Designing a minibinder for an oily helical surface on COQ7

An oily protein surface offers plenty to bury but few charges or hydrogen bonds to hold a partner in register. That was the problem at this site on COQ7, a ubiquinone biosynthesis protein from Alphaproteobacteria, where helices rich in leucine, valine and aromatic residues carried only scattered polar groups.

The target sequence was: MNASNIVLPKELIPYFRSNHAGETGAVYIYKAIIKFSKNKDILKFSQSHLSTETKHLNLLENIIPRKDFSKLISLWKFFGFVTGFIPSILGVNFIYATIYYVETFVEKHYQEQLNMLDNSKQSKRLKKIIEDLMKDEIDHKDDAKEKIKKFTILNKVWGQLITHGSNLAVNVSKRV

The starting minibinder, 76 residues long, was: MKMSIPEIMFIVYMILTFLFLKLAAILNDDDDDDDDDDDDDDDDDDDEEEVQKLVQAMFSVFEIADRLVEERLESN

Computed backbone of the complex, before any changes:
């Protein structure tokens, strides 16, 4: 991702703030999974994904001035950590389902931003950055999906909680 | 006095976690069904009602949270 020279337009600051909050949460999801899971396949999966999410987080921190970061970063870390902890005690299938639902939301959130940026000349570089971020998240989604053995009712309810909770977090982080 | 946005979100998260874990306990017990000889009346109907109530409660908590958070964001 090649974007460290980008000046972020004022109208895009709320969206990039929410992207940064989301990547912070994602990093802490994986940290919790790595801390509490003993399964070798889960650890390999999670360490690989965490490396990518850390690169995403660093990229966003180079684009967004520190004054424009969410004031609630500690909260996003905490929510991410708990969101990774709960599936770690419920089992391997639940961990993969968690990542699938999280990345499904993230893909949709990036796609909405791409749809907003289609017409702006100065947005072309930002559009490419978001496309590259979204591609990695789709890869993570697909990696998780192929490892899910069964979509239980409990997994689907959990997915609804993830979707609604993430939507609320995006709404908050856009403004705070 | 009104709660801050972080306080609202923390409380909402704790309530949703409690409701979800309660749901998980109900669905885990039902998944182990193996011809119980207790009785054969409408136990499945009671569990279905409880599941439906828990799911509705979770959505209601989100609806309330969305409203409270939006009120705080607009007053700032």
């Amino acid at each position: 991702m090649n974007a460290s020279n980008i000046v972020l337009p004022k109208e895009l600051i709320p969206y990039f703030r929410s992207n940064h909050a989301g990547e912070t949460g994602a990093v802490y999801i994986y940290k919790a999974i790595i801390k509490f899971s003993k399964n070798k396949d889960i650890l390999k999966f999670s360490q690989s994904h965490l490396s990518t999410e850390t690169k995403h987080l660093n990229l966003l921190e180079n684009i967004i001035p520190r004054k424009d970061f969410s004031k609630l970063i500690s909260l996003w870390k905490f929510f991410g950590f708990v969101t990774g902890f709960i599936p770690s005690i419920l089992g391997v299938n639940f961990i993969y389902a968690t990542i699938y639902y999280v990345e499904t939301f993230v893909e949709k959130h990036y796609q909405e931003q791409l749809n907003m940026l289609d017409n702006s000349k100065q947005s072309k570089r930002l559009k490419k950055i978001i496309e590259d971020l979204m591609k990695d998240e789709i890869d993570h989604k697909d990696d998780a999906k192929e490892k899910i053995k069964k979509f239980t009712i409990l997994n689907k309810v959990w997915g609804q909680l993830i979707t609604h909770g993430s939507n609320l977090a995006v709404n908050v982080s856009k403004r705070v | 006095m009104k709660m801050s946005i972080p306080e609202i979100m923390f409380i909402v998260y704790m309530i949703l976690t409690f409701l979800f874990l309660k749901l998980a306990a109900i669905l885990n017990d039902d998944d182990d069904d193996d011809d119980d000889d207790d009785d054969d009346d409408d136990d499945d109907d009671d569990d279905e009602e409880e599941v439906q109530k828990l799911v509705q409660a979770m959505f209601s908590v989100f609806e309330i949270a969305d409203r409270l958070v939006e009120e705080r964001l607009e007053s700032n």

The binder met the target with two helices. The first ran from target L72 and F79 toward L154, while the second lay along target L161, H164 and R175. In each round, a script made one or more swaps in the parent sequence, meaning the best design up to that point. All structures and outcomes here came from computation, and none was measured.

Round 1 combined F10Q and F20I in the first helix. Binder F10 had rested on target F78, and F20 among target L90, F94, L154, V157, W158 and L161. The pair scored below the parent sequence and was dropped. Q10 shifted to target L75, while I20 gained target I86 but lost L90, F94 and V157. Reduced aromatic packing at either position may have been responsible.

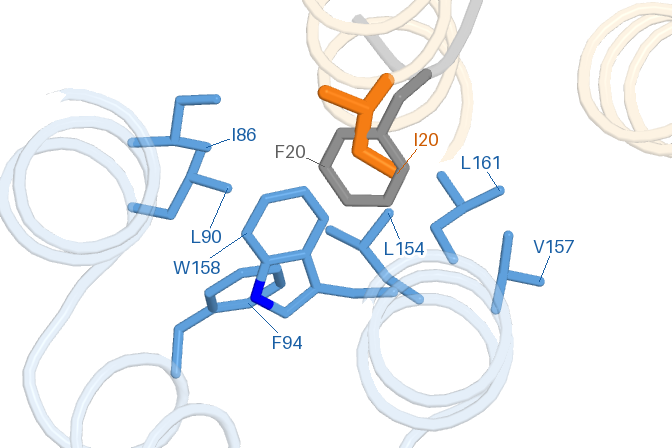
F20I near target L90, F94 and W158, with the old side chain gray, the new one orange and target residues blue. Each close-up shows one of several predicted models, with close polar atoms joined by dashes; the description keeps to bonds found in a majority of the models.

Round 2 tried M9L, where the methionine had nestled among target L75, W76, F79, L168 and V172. The swap was predicted to be helpful and was kept. Leucine held the same partners, and binder T17 picked up target I86. The less flexible leucine may have filled this hollow more neatly.

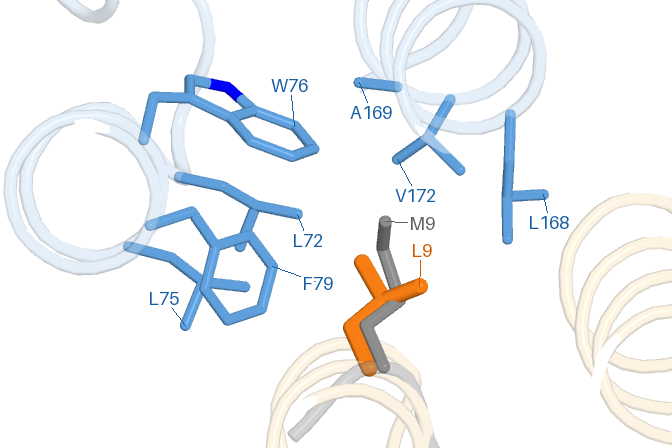
M9L among target L75, W76, F79, L168 and V172.

Round 3 paired Y13Q with M58R. Binder Y13 had lain against target F79 and V82, hydrogen bonding to T83 and the F79 backbone, while the second helix's M58 had covered target V157 and L161. The variant underperformed badly in silico and could not be placed reliably on the target. Burying polar groups, especially a charge, was a plausible cost.

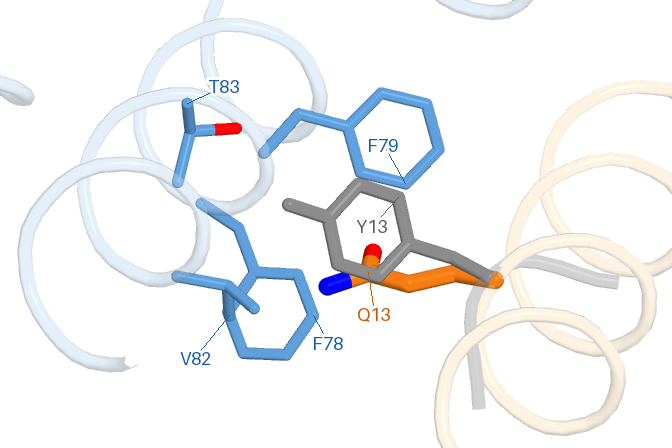
Y13Q beside target F79, V82 and T83.

Round 4 introduced P6V and E70N. The proline had touched target L72, and the glutamate had formed a salt bridge with target R175. The combination was computed to be strongly unfavorable. V6 only grazed L72, and N70 made a neutral hydrogen bond to R175. Either change could have loosened this end of the interface.

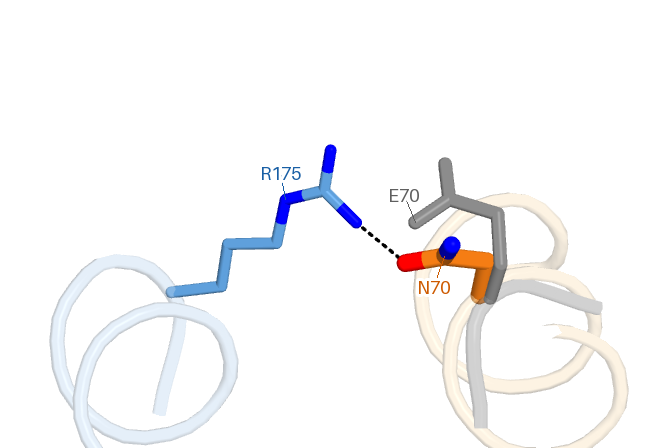
E70N next to target R175.

Round 5 brought F10M and D66Q. Binder F10 had leaned on target F78, and D66 had just brushed target L168. This design outperformed the parent sequence in silico and replaced it. Both new residues kept those contacts, and binder M14 lost target F78, so the contacts did not explain the gain.

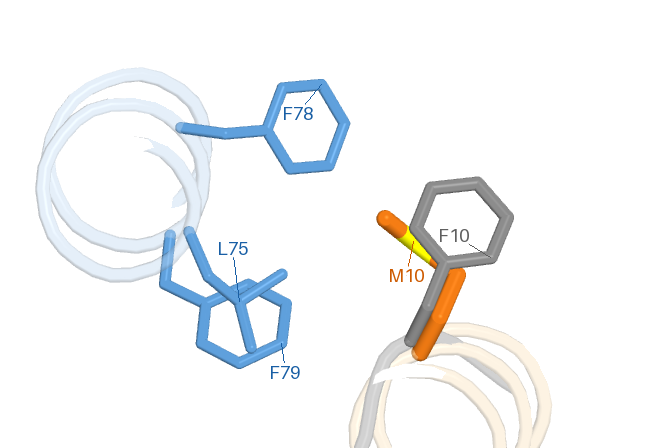
F10M near target L75, F78 and F79.

Round 6 tested L16G with F62M. The leucine had skimmed target L161, and the phenylalanine had covered target L161, H164 and G165. Together the swaps were predicted to be harmful. G16 had no lasting contact, and M62 retained only H164. A flat ring probably suited the space above target G165 better, though glycine may also have weakened the binder's helix.

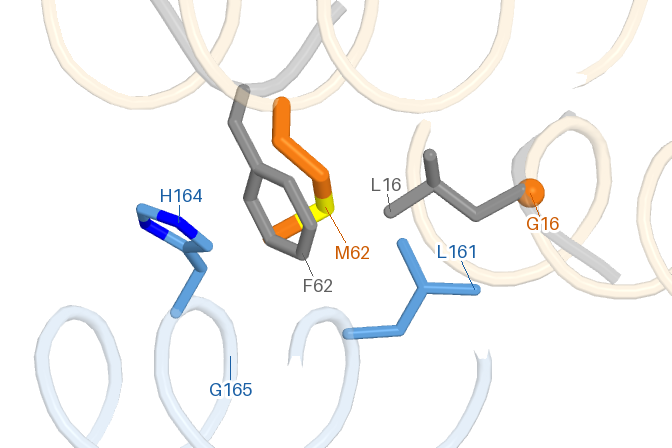
F62M and L16G with target L161, H164 and G165.

Round 7 made P6I and L9V, changing the proline beside target L72 and the leucine in the hollow around target W76 and F79. The result scored far below the parent sequence, with no dependable binding arrangement. Valine may have been too short for the hollow, or isoleucine may have disturbed the start of the helix.

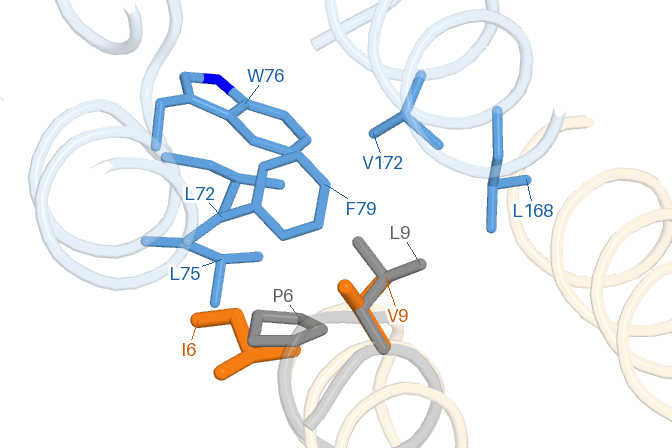
L9V and P6I near target L72, W76 and F79.

Round 8 joined A65I to E70G. The alanine had scarcely reached target L168, while the glutamate had paired with target R175. These swaps were computed to be highly unfavorable, and the binder's placement became uncertain. Possible causes included the lost charge, a glycine within the helix and crowding by isoleucine.

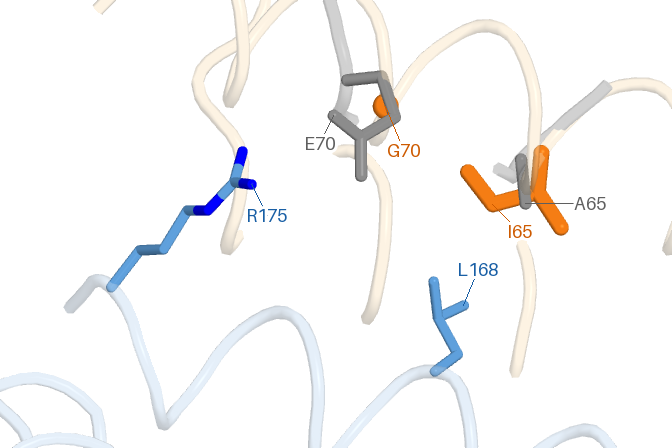
A65I and E70G with target L168 and R175.

Round 9 tried L23F alone, at a leucine that had contacted target L154 and V157. It was predicted to be very harmful. The ring reached the same partners, but binder F20 lost target L90. Extra bulk may have displaced that neighbor, although so small a contact change hardly explained so large a drop.

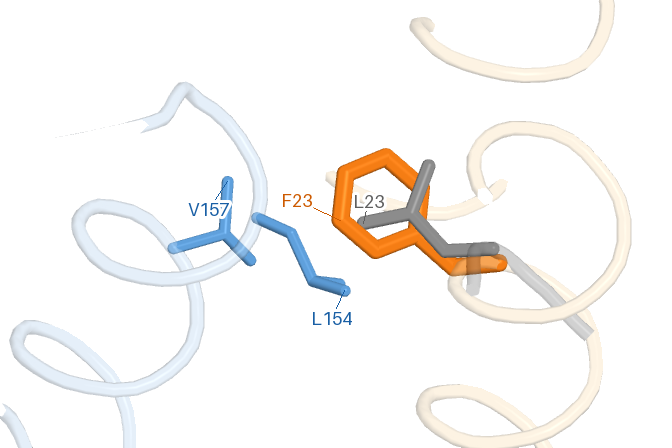
L23F against target L154 and V157.

Round 10 made N28R, at a position with no consistent target contact. The swap was predicted to be harmless, but brought no gain and was not kept. Arginine formed a hydrogen bond to the backbone of target L90, perhaps merely replacing one with water.

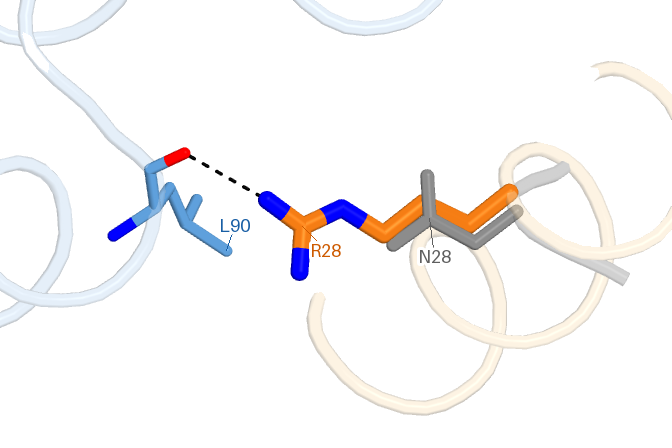
N28R beside target L90.

Round 11 used Y13A to remove the ring lying on target F79 and V82, along with its hydrogen bonds to T83 and the F79 backbone. The variant scored about level with the parent sequence, which stayed. A13 still touched F79, and binder M10 gained target L75. The tyrosine apparently contributed less than its contacts suggested.

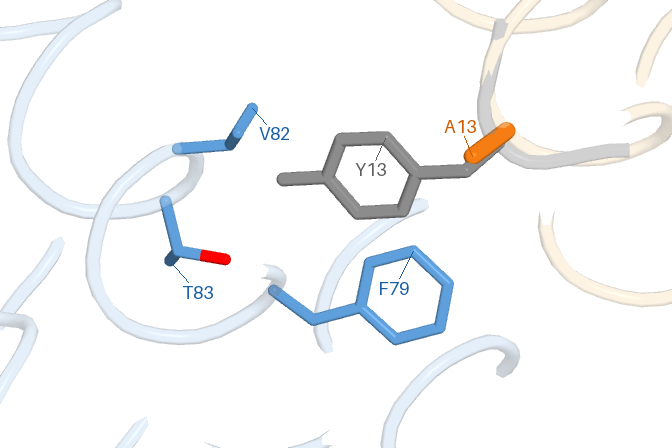
Y13A near target F79, V82 and T83.

Round 12 combined L23E and F62S. The leucine had met target L154 and V157, and the ring had spanned target L161, H164 and G165. The design underperformed severely in silico, yielding no trustworthy model of the complex. Both swaps put water-loving groups against largely oily surface, a likely penalty.

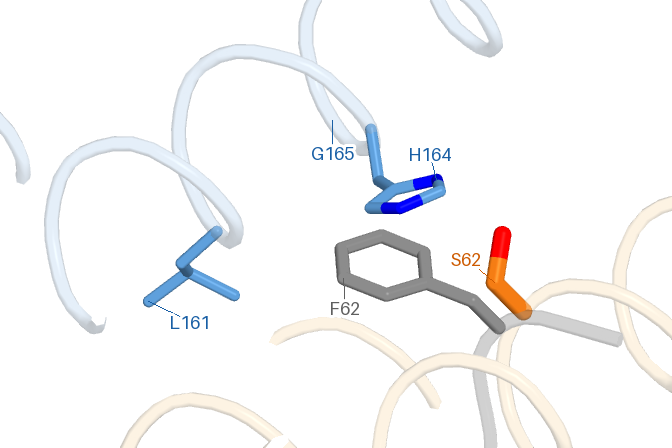
F62S with target L161, H164 and G165.

Round 13 paired L21F with L23V. Binder L21 had lacked a stable partner, while L23 had sat on target L154 and V157. The pair was computed to be favorable and entered the parent sequence. F21 reached target I86, and V23 kept only L154. Binder L27 and V69 gained target I153 and V172 respectively, while F20 lost target I86 and V157. Broader nonpolar coverage may have helped, though neither swap was tested alone.

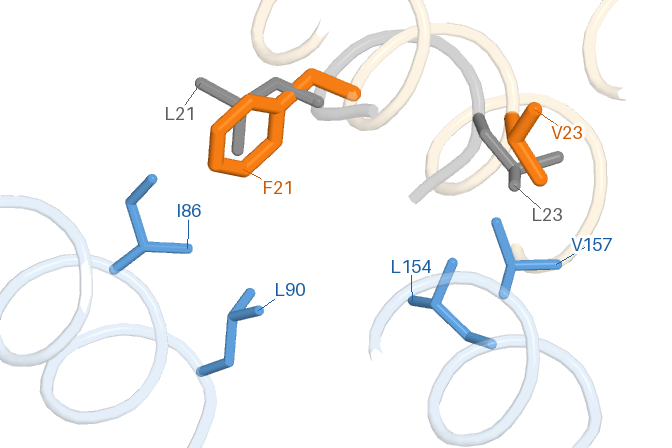
L23V and L21F near target I86, L154 and V157.

Round 14 tested Y13F and T17L. The tyrosine had still been hydrogen bonded around target T83, and the threonine had lightly touched target I86. The pair was computed to be neutral and was set aside. F13 lost the hydrogen bonds but lay against target F78, F79 and V82, and L17 settled onto I86. The added oily contact apparently offered little net benefit.

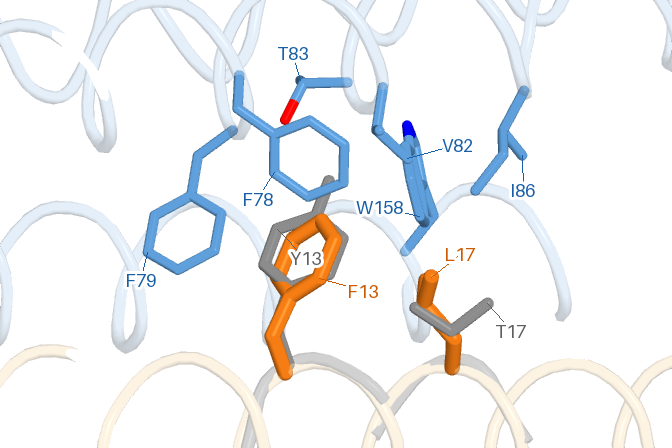
Y13F and T17L among target F79, V82, T83 and I86.

Round 15 repeated Y13F, removing the hydroxyl bonded to target T83, alongside S75L at a position off the interface. This scored roughly even with the parent sequence and was not adopted. F13 again met target F78, F79 and V82, and the new leucine found no steady partner. The hydroxyl again looked dispensable.

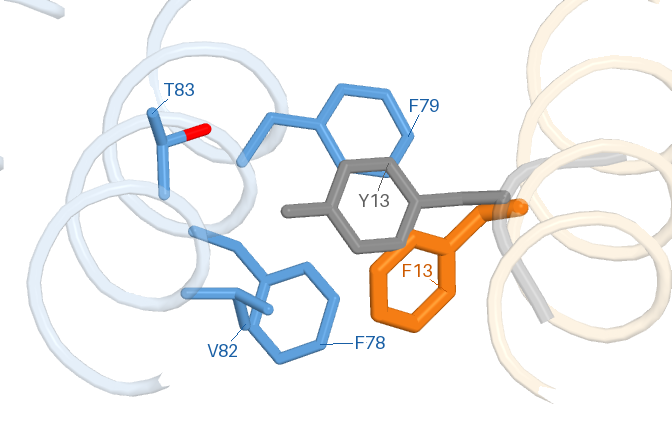
Y13F beside target F78, F79, V82 and T83.

Round 16 made E7Q and M58A. The glutamate had no regular target contact, whereas the methionine had pressed on target V157 and L161. The swaps were predicted to be harmless, leaving the parent sequence unchanged. Q7 stayed clear and A58 only grazed L161, suggesting that the methionine's bulk was optional.

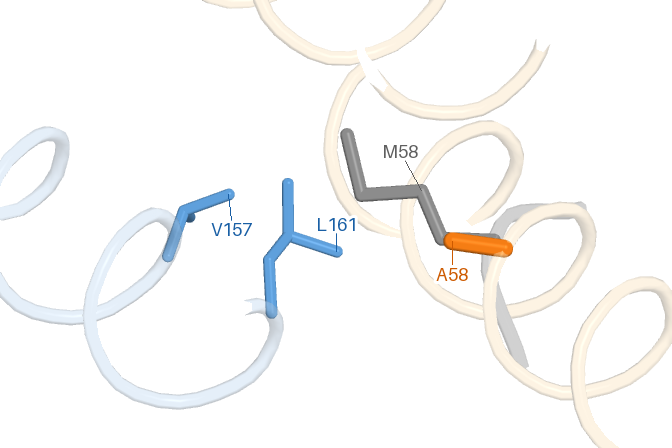
M58A near target V157 and L161.

Round 17 introduced A24V and S60Q. The alanine had touched target L154, and the serine had no persistent partner. The variant matched the parent sequence in silico, more or less, and was not retained. V24 stayed on L154, Q60 remained free, and binder F20 regained target V157. There seemed to be room for valine but no reward.

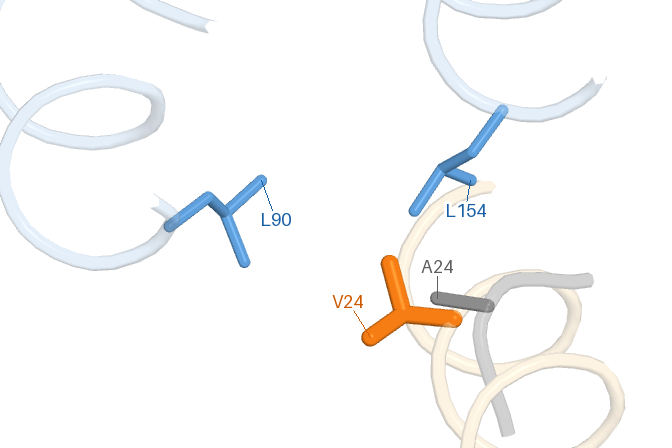
A24V with target L90 and L154.

Round 18 combined L16A and F20Q. The leucine had rested on target L161, and the ring among target L90, F94, L154, W158 and L161. The design scored far below the parent sequence. A16 still reached L161. Q20 touched W158 and L161 and hydrogen bonded to the W158 backbone, but lost the other partners. That bond probably could not repay the missing nonpolar burial.

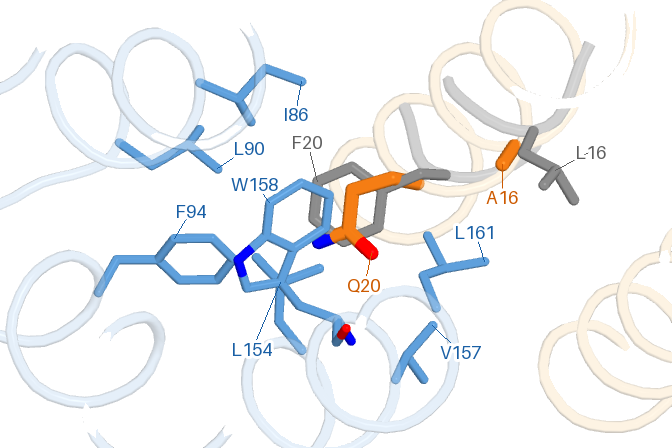
F20Q and L16A among target L90, F94, W158 and L161.

The best design was the one from round 13, carrying M9L, F10M, L21F, L23V and D66Q. It scored far above the start, and its interface was predicted with confidence.

Its sequence was: MKMSIPEILMIVYMILTFLFFKVAAILNDDDDDDDDDDDDDDDDDDDEEEVQKLVQAMFSVFEIAQRLVEERLESN

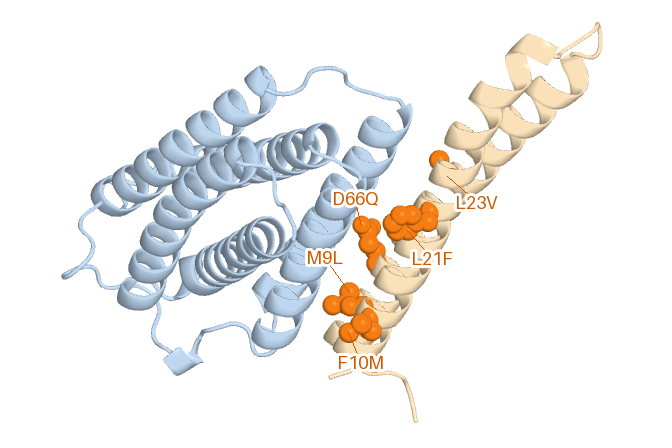
The final complex, with the target pale blue, the binder pale orange and side chains that differ from the start as orange spheres.

The predictions favored well-fitted nonpolar side chains on both binder helices: leucine at 9 in the hollow by target W76 and F79, phenylalanine at 20 by target F94 and W158, and phenylalanine at 62 over target H164 and G165. They also favored keeping binder P6 by target L72 and binder E70 opposite target R175. Of these, only position 9 was tested alone. Binder M10 with Q66, and F21 with V23, earned their places as pairs.

Binder positions 13 and 58 tolerated alanine, and an extra hydrogen bond from position 28 added nothing evident. Overall, the predictions favored a modest aliphatic residue over a ring at 23, and designs that avoided glycine within the helices, loss of the charge at 70, and polar side chains on the target's oily patches.